Biochemist: A tryptophan on a surface loop marks this site on our target, an F5/8 type C domain-containing protein from Scleractinia, the stony corals. The binder is a helical minibinder of 63 residues.

Target sequence, possibly a single domain: MQSGKIRDNQLTASSHAKHFEAFKARLHGQSCWRSVQNDTGEFLEINFSSQKTYVNGISTQGDPQADNWTQQYYVAYYWGSVWKNLTQAYIEDVKIFQGNWDRTSTIIHPLEQRFYATAVRIYPLKWHGNIALRLELYSC

Starting binder: QITLWEFIDELTEEERREFGRRVLPDAAEQDREMDRRFTREEIYRRAEEAGLTLRERVERRRA

Predicted structure:
């Protein structure tokens, strides 16, 4: 059972700004992850260490210390030895998640398209200020 | 016409929290609405229907 708390060694990222490492992206934490650049290729990754995990929900928060938050993002997951983009139900288009609009609100997405994965990536698409995330994944 | 993202960027922190809480109460509503384009009048009316009076405050700041 893995609901509520992400461990430090499960989090990595494409890059991070000084003092904003991936492991700081725990939901309700005092800091956050920030990428080094504000670029749509940046991502935060959660790795389940080859453990098959059934993901059914995602929560995000912004930077608790300054006006930085991720407004939109998409999700990729590692399954069947490939990365796949999470799509909208009934169509092949990538699902774009509507995220945060302030520093502290928790935006919760129960997934319509649940998936198995051994790793998950969050790719920011739009943001206020700088890319910033705190994150939790929910599984059953 | 503007998207809700553009409109929300014009709000104060407290107004954003209240707008999100009252007008966009869950993920399904957010997914349907955030990138749609509205007139400001439509947005103000939707906020008022949810109990949030924004028109005068926002328009004063824009004047």
């Amino acid at each position: 059972m893995q609901s509520g708390k992400i461990r430090d060694n499960q989090l990595t990222a494409s890059s991070h700004a000084k003092h904003f490492e991936a492991f700081k992206a725990r939901l309700h934490g005092q800091s956050c992850w920030r990428s080094v650049q504000n670029d749509t290729g940046e991502f935060l990754e959660i790795n389940f260490s080859s453990q098959k995990t059934y993901v059914n929900g995602i929560s995000t928060q912004g930077d608790p210390q300054a006006d930085n938050w991720t407004q939109q993002y998409y999700v990729a997951y590692y399954w069947g030895s490939v990365w796949k983009n999470l799509t909208q139900a009934y169509i092949e288009d990538v699902k774009i998640f509507q995220g945060n609009w302030d520093r502290t609100s928790t935006i919760i997405h129960p997934l319509e398209q649940r998936f198995y994965a051994t790793a998950v990536r969050i790719y920011p698409l739009k943001w206020h200020g700088n890319i910033a995330l705190r994150l939790e994944l929910y599984s059953c | 016409q503007i998207t809700l993202w553009e409109f929300i960027d014009e709000l104060t922190e407290e107004e954003r929290r209240e707008f999100g809480r009252r007008v966009l109460p869950d993920a399904a509503e957010q997914d349907r609405e955030m990138d749609r384009r509205f007139t400001r009048e439509e947005i103000y009316r939707r906020a008022e229907e949810a109990g949030l009076t924004l028109r005068e405050r926002v328009e004063r700041r824009r004047a």

Structural biologist: That tryptophan is the target's Trp101, and the site takes in its loop and the neighbouring strands. All the structures and binding effects we discuss are computed, and none is measured. Each candidate is compared with the parent sequence, meaning the best binder so far.

Biochemist: What does the swap p.Ile8Glu do to the binder?

Structural biologist: It ranks worse. Ile8, in the first helix, rests against the target's Trp101, and with glutamate the model cannot place the binder reliably. A carboxylate is probably a poor substitute for hydrocarbon beside an indole ring.

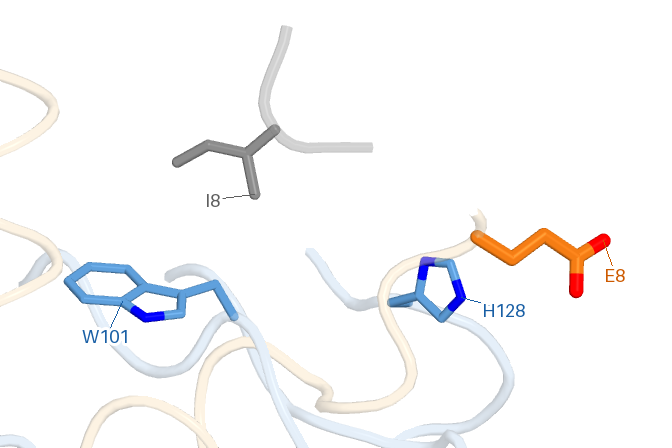
The swap p.Ile8Glu near Trp101 and His128, overlaid on the parent's pose, with the old side chain gray, the new one orange and target residues blue. The close-ups each come from a single predicted structure, whose polar contacts are dashed; the text follows the consensus of the predictions, so the two can differ.

Biochemist: And its neighbour, p.Asp9Tyr?

Structural biologist: Computed binding goes down. Asp9 hydrogen-bonds to the target's Gln71. Losing that bond may be the cost, but the candidate's placement is too uncertain to show what the ring does.

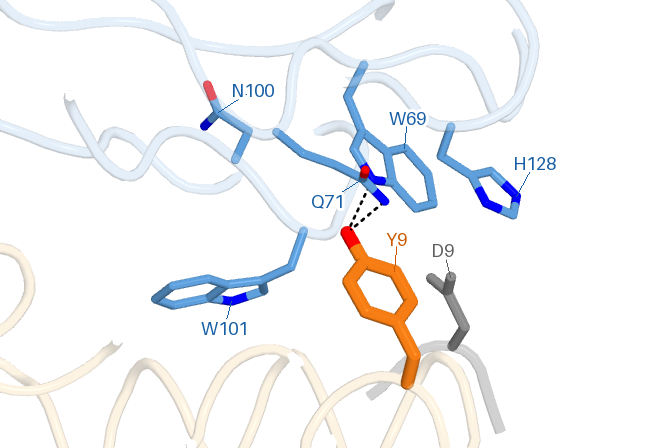
The swap p.Asp9Tyr with target Trp69, Gln71 and His128.

Biochemist: How about p.Leu24Ile, p.Gln30Gly and p.Asp31Asn together?

Structural biologist: That candidate is less likely to bind, by the model. Leu24, in a loop, and Gln30, in the third helix, both touch target Trp101, while Asp31 forms a salt bridge with target Lys95. Glycine removes a side chain and asparagine a charge, but without a dependable pose I cannot divide the blame.

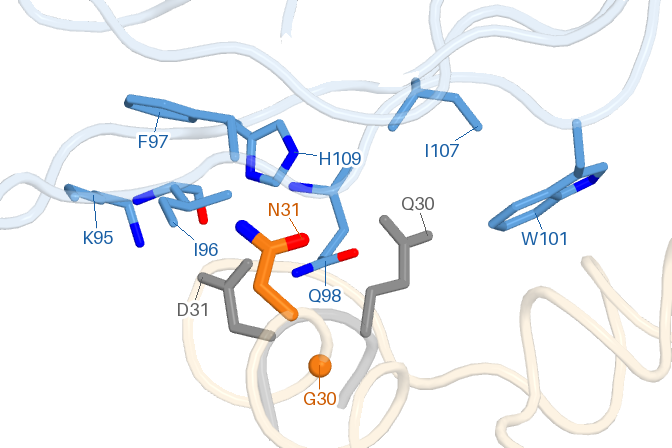
The swaps p.Gln30Gly and p.Asp31Asn on the parent's pose, near target Lys95, Gln98 and Trp101.

Biochemist: What of p.Asp9Ala, p.Glu13Leu and p.Met34Pro?

Structural biologist: They are predicted to be damaging as a set, and the docking is unresolved. Asp9 gives up its bond to target Gln71, and Glu13, in the second helix, its salt bridge with target Arg103. Met34 lies against target Gln98, and proline there could also distort the third helix.

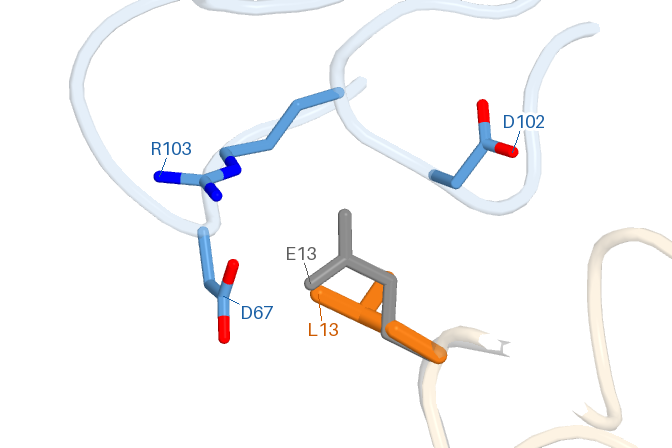
The swap p.Glu13Leu on the parent's pose, near target Asp67, Asp102 and Arg103.

Biochemist: Suppose the only swap is p.Asp31Gln.

Structural biologist: The modelled interface deteriorates, leaving no clear binding mode. Glutamine can hydrogen-bond but cannot replace the salt bridge to target Lys95, so the negative charge may matter, as may aspartate's shorter reach.

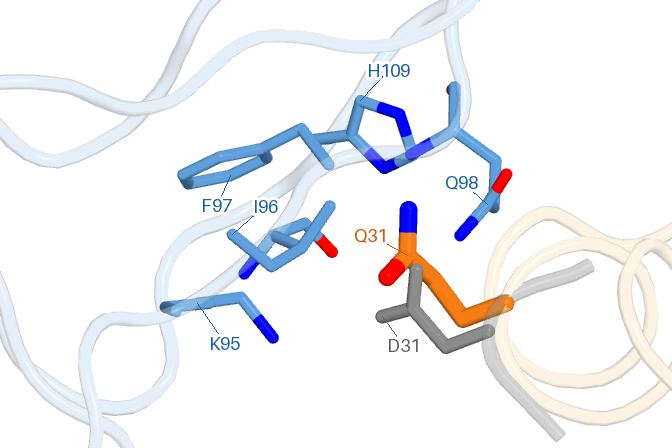
The swap p.Asp31Gln with target Lys95, Gln98 and His109.

Biochemist: And p.Arg16Tyr with p.Leu24Asn and p.Ala27Val?

Structural biologist: This combination ranks worse. In the parent, Arg16 of the second helix lies against target Trp69 and Trp101, and arginine's flat, charged end suits aromatic rings. Leu24 also meets Trp101, and Ala27 of the third helix sits against target His109. Changed shape or polarity could upset any of these, and the candidate has no trustworthy pose to say which.

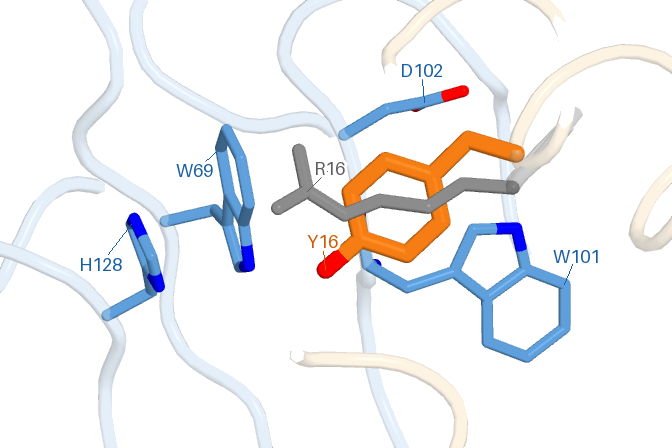
The swap p.Arg16Tyr on the parent's pose, near target Trp69 and Trp101.

Biochemist: What happens with p.Asp35Asn?

Structural biologist: By the model, binding becomes less likely. Asp35, in the loop after the third helix, hydrogen-bonds to target Gln72. Asparagine is nearly the same size, so I suspect the carboxylate is the better acceptor, though the new placement is uncertain.

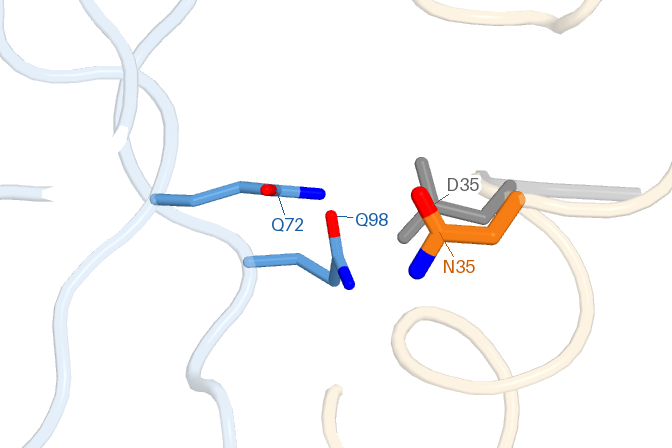
The swap p.Asp35Asn on the parent's pose, near target Gln72 and Gln98.

Biochemist: And p.Met34Ala alone?

Structural biologist: Computed binding falls, and the binder finds no settled position. Alanine is comfortable in a helix, but presumably too short to cover target Gln98 as methionine does.

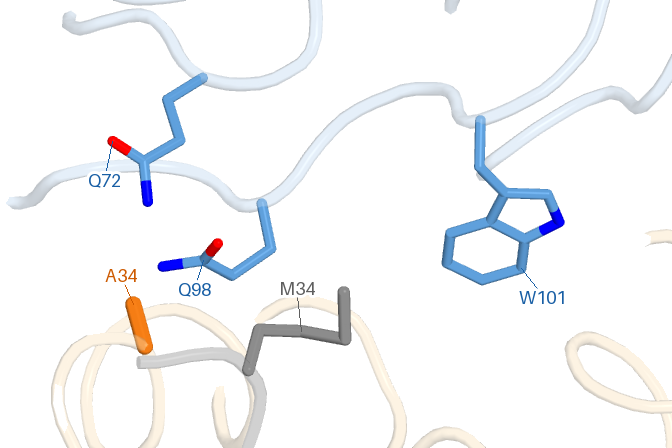
The swap p.Met34Ala on the parent's pose, near target Gln72, Gln98 and Trp101.

Biochemist: How does p.Gln30Leu fare?

Structural biologist: It ranks far better and becomes the parent sequence. Glutamine lies against target Trp101, whereas leucine fits against both Trp101 and Gln98. Elsewhere, the binder's Arg16 gains a hydrogen bond to the Trp101 backbone. My inference is that a nonpolar side chain buries the indole without the cost of stripping water from an amide.

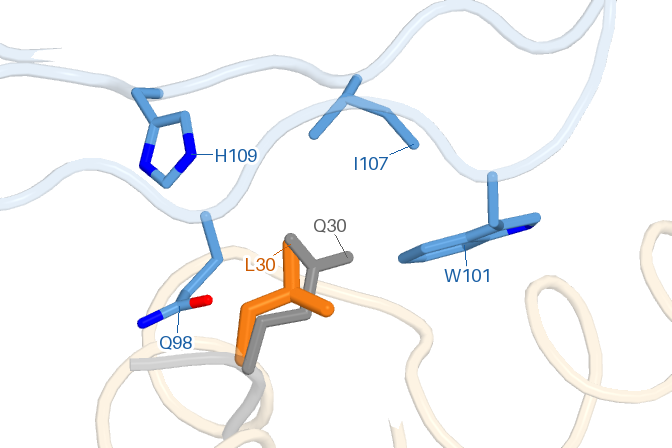
The swap p.Gln30Leu with target Gln98, Trp101, Ile107 and His109.

Biochemist: On that parent, what about p.Glu13Asp, p.Met34Leu and p.Asp35Thr?

Structural biologist: The modelled interface deteriorates sharply, with no reliable pose. Glu13 now only grazes target Arg103, but Met34 still covers target Gln98, and Asp35 bonds to both Gln72 and Gln98. Branched leucine and neutral threonine may fit those glutamines poorly, though their effects are not separated.

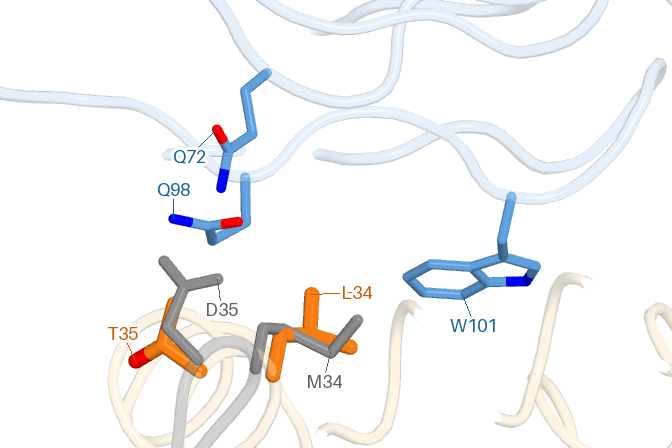
The swaps p.Met34Leu and p.Asp35Thr with target Gln72, Gln98 and Trp101.

Biochemist: And p.Trp5His, p.Asp31Glu and p.Asp35Leu?

Structural biologist: Together they are predicted to be very damaging, and the pose is in doubt. Trp5, in the first helix, spreads across target Gln71, Gln72, Gln98, Asn100 and Trp101, and hydrogen-bonds to Gln98. Histidine offers much less surface. Glu31 keeps the charge facing target Lys95 but lengthens the side chain, and Leu35 cannot make aspartate's hydrogen bonds.

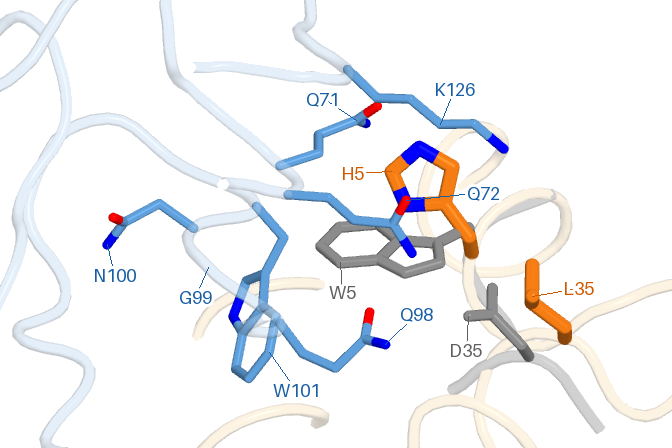
The swaps p.Trp5His and p.Asp35Leu on the parent's pose, near target Gln72, Gln98 and Trp101.

Biochemist: What comes of p.Ile8Leu, p.Asp9Glu and p.Met34Gln?

Structural biologist: Computed binding drops steeply, and the model cannot settle on an arrangement. Ile8 is reshaped beside target Trp101, Asp9 is lengthened where it only brushes target Gln71 and His128, and Met34 turns polar against target Gln98. These are modest changes, and the contacts do not single out a cause.

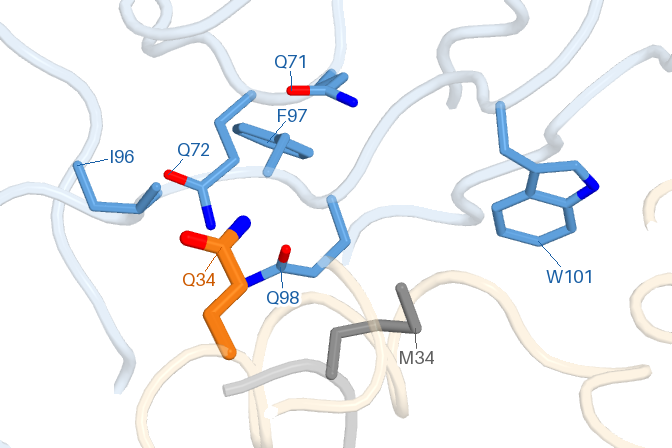
The swap p.Met34Gln on the parent's pose, near target Gln72, Gln98 and Trp101.

Biochemist: And p.Leu30Glu?

Structural biologist: It ranks far worse, with no credible docking. A charge replaces the leucine that covers target Gln98 and Trp101. Since leucine outranks both glutamine and glutamate, this spot appears to prefer a nonpolar side chain.

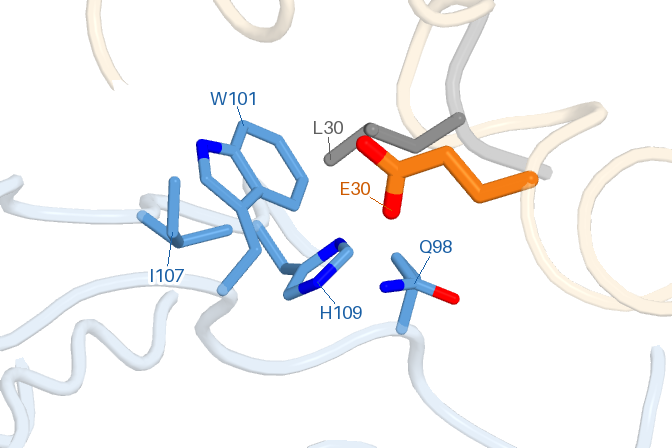
The swap p.Leu30Glu with target Gln98, Trp101 and Ile107.

Biochemist: How about p.Gln1Gly, p.Asp9Tyr and p.Thr53Asp?

Structural biologist: The modelled interface improves, and all these swaps pass into the parent sequence. Where Asp9 makes only glancing contact, Tyr9 nestles against target Trp69, Gln71 and His128 and hydrogen-bonds to Trp69. Binder loop positions 1 and 53 have no lasting target contact before or after. Meanwhile Leu24 slips off target Trp101, and Glu13 comes close to the like-charged target Asp67.

The tyrosine is a plausible source of the gain, but it is not isolated here, and it ranks worse on the starting binder. Perhaps it helps only once Leu30 steadies the complex.

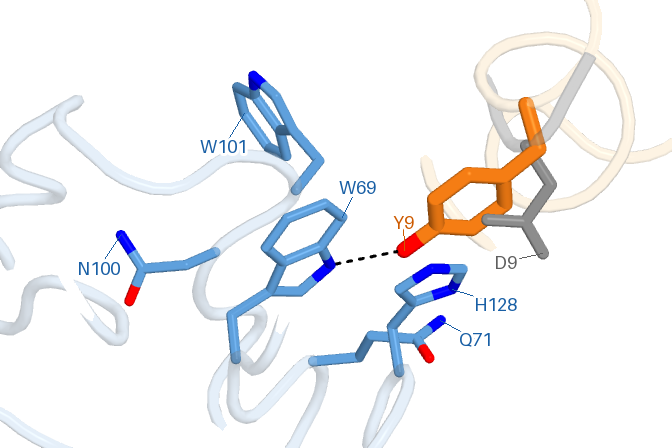
The swap p.Asp9Tyr with target Trp69, Gln71 and His128.

Biochemist: From there, what do p.Trp5Ala, p.Tyr9Glu and p.Asp35Asn do?

Structural biologist: They make binding much less likely, by the model, and the placement becomes unreliable. The first helix loses Trp5's ring from target Gln71, Asn100 and Trp101, and Tyr9's from the patch around target Trp69. Position 35 also loses its charge beside target Gln72 and Gln98. Each could contribute.

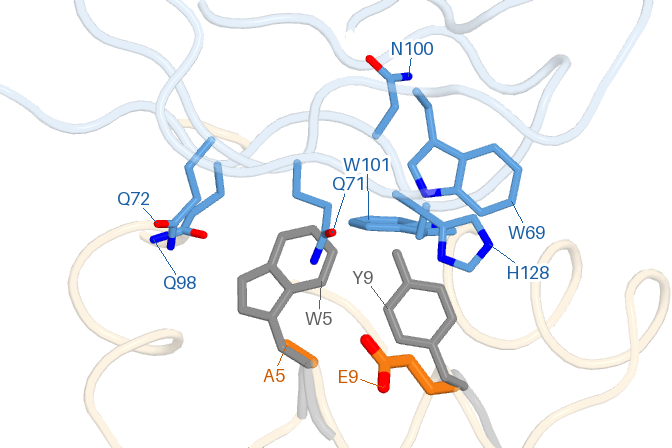
The swaps p.Trp5Ala and p.Tyr9Glu on the parent's pose, near target Trp69, Gln71 and Trp101.

Biochemist: And p.Phe38Met?

Structural biologist: It is predicted to be tolerated, ranking about level, so the parent keeps Phe38. Neither side chain makes steady target contact from this binder loop, which probably explains the indifference.

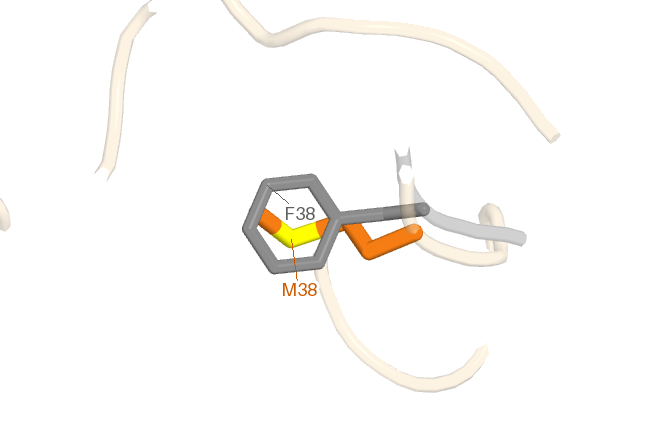
The swap p.Phe38Met, with no target residue near enough to be drawn.

Biochemist: What does p.Asp35Asn do by itself on this parent?

Structural biologist: It ranks worse. Asn35 keeps the hydrogen bond to target Gln98 but loses the one to Gln72. The binder's Leu24 regains target Trp101, and Asp31 now touches Gln98 and bonds to its backbone, while Ala27 leaves target His109. Those gains apparently do not compensate. As on the starting binder, aspartate is preferred, perhaps because both its oxygens accept hydrogen bonds.

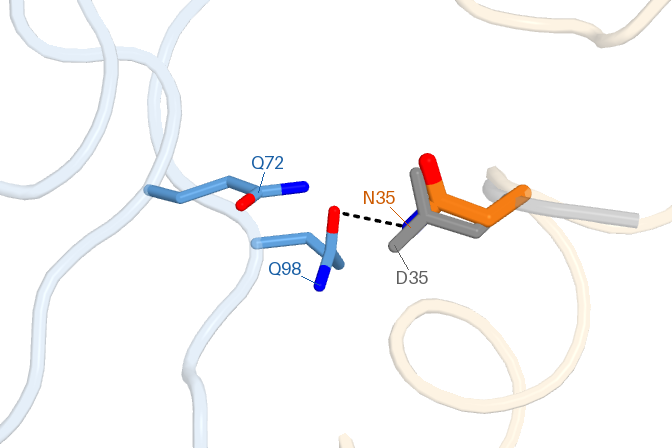
The swap p.Asp35Asn with target Gln72 and Gln98.

Biochemist: And p.Tyr9Leu?

Structural biologist: Computed binding goes down a long way, and no convincing pose remains. Leucine has neither the flat ring that meets target Trp69, Gln71 and His128 nor a hydroxyl for hydrogen bonding. In this parent, hydrophobicity alone seems insufficient at position 9.

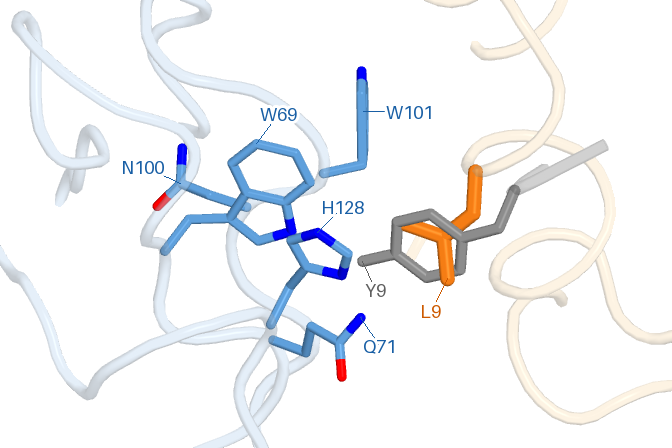
The swap p.Tyr9Leu with target Trp69, Gln71 and His128.

Biochemist: What about p.Leu24Asn, p.Leu30Phe and p.Asp35Glu?

Structural biologist: That candidate is predicted to be highly damaging, with its docking undetermined. Leu24 hardly reaches target Trp101 in the parent. Phenylalanine may crowd the space Leu30 fills by target Gln98 and Trp101, and Glu35 may overreach target Gln72 and Gln98, but neither idea is tested alone.

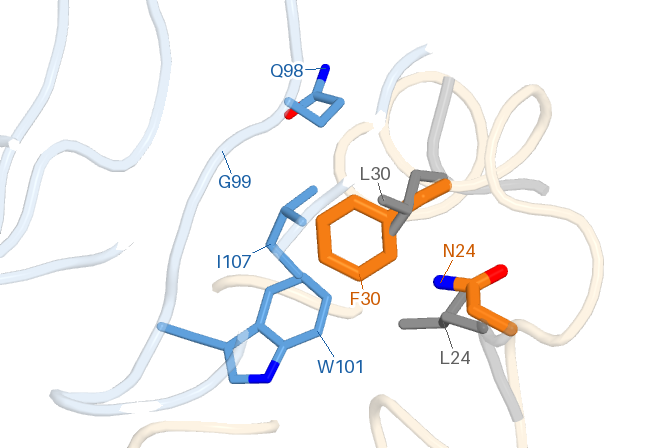
The swaps p.Leu24Asn and p.Leu30Phe on the parent's pose, near target Gln98, Trp101 and Ile107.

Biochemist: Which binder comes out best overall?

Structural biologist: The one carrying p.Gln1Gly, p.Asp9Tyr, p.Gln30Leu and p.Thr53Asp. It ranks far better than the start, and its interface is predicted with confidence.

Its sequence: GITLWEFIYELTEEERREFGRRVLPDAAELDREMDRRFTREEIYRRAEEAGLDLRERVERRRA

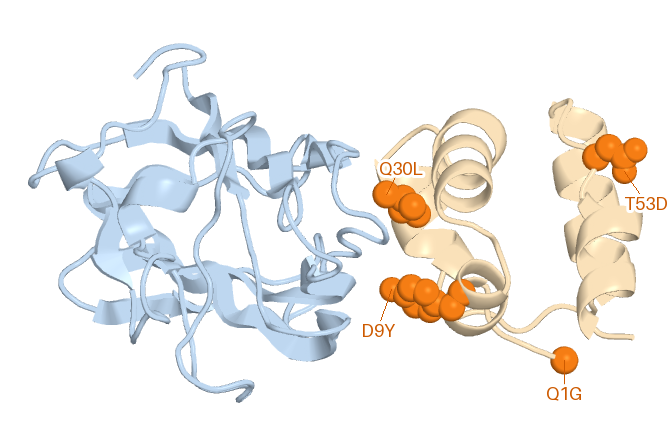
The whole final complex, with the target pale blue, the binder pale orange and side chains that differ from the start as orange spheres.

Biochemist: So what does this target want from a binder?

Structural biologist: The predictions favor enclosing the target's Trp101 with the binder's Trp5, Ile8, Arg16, Leu30 and Met34. Leucine at 30 gives the clearest gain, and single swaps also support isoleucine at 8 and a long, nonpolar side chain at 34. With Leu30 present, they favor tyrosine at 9, offering a ring and a hydrogen bond to the patch around target Trp69.

Around that core they favor short acidic side chains, with Asp31 facing target Lys95 and Asp35 joining target Gln72 and Gln98. Trp5, Arg16 and the small Ala27 against target His109 change only in groups, so their individual importance is less certain. Glu13 near target Asp67 remains a possible repulsion.

The predictions argue against acidic side chains at 8 or 30, trimming Met34, putting leucine in place of Tyr9, and neutralizing Asp31 or Asp35, even with a similar-looking amide.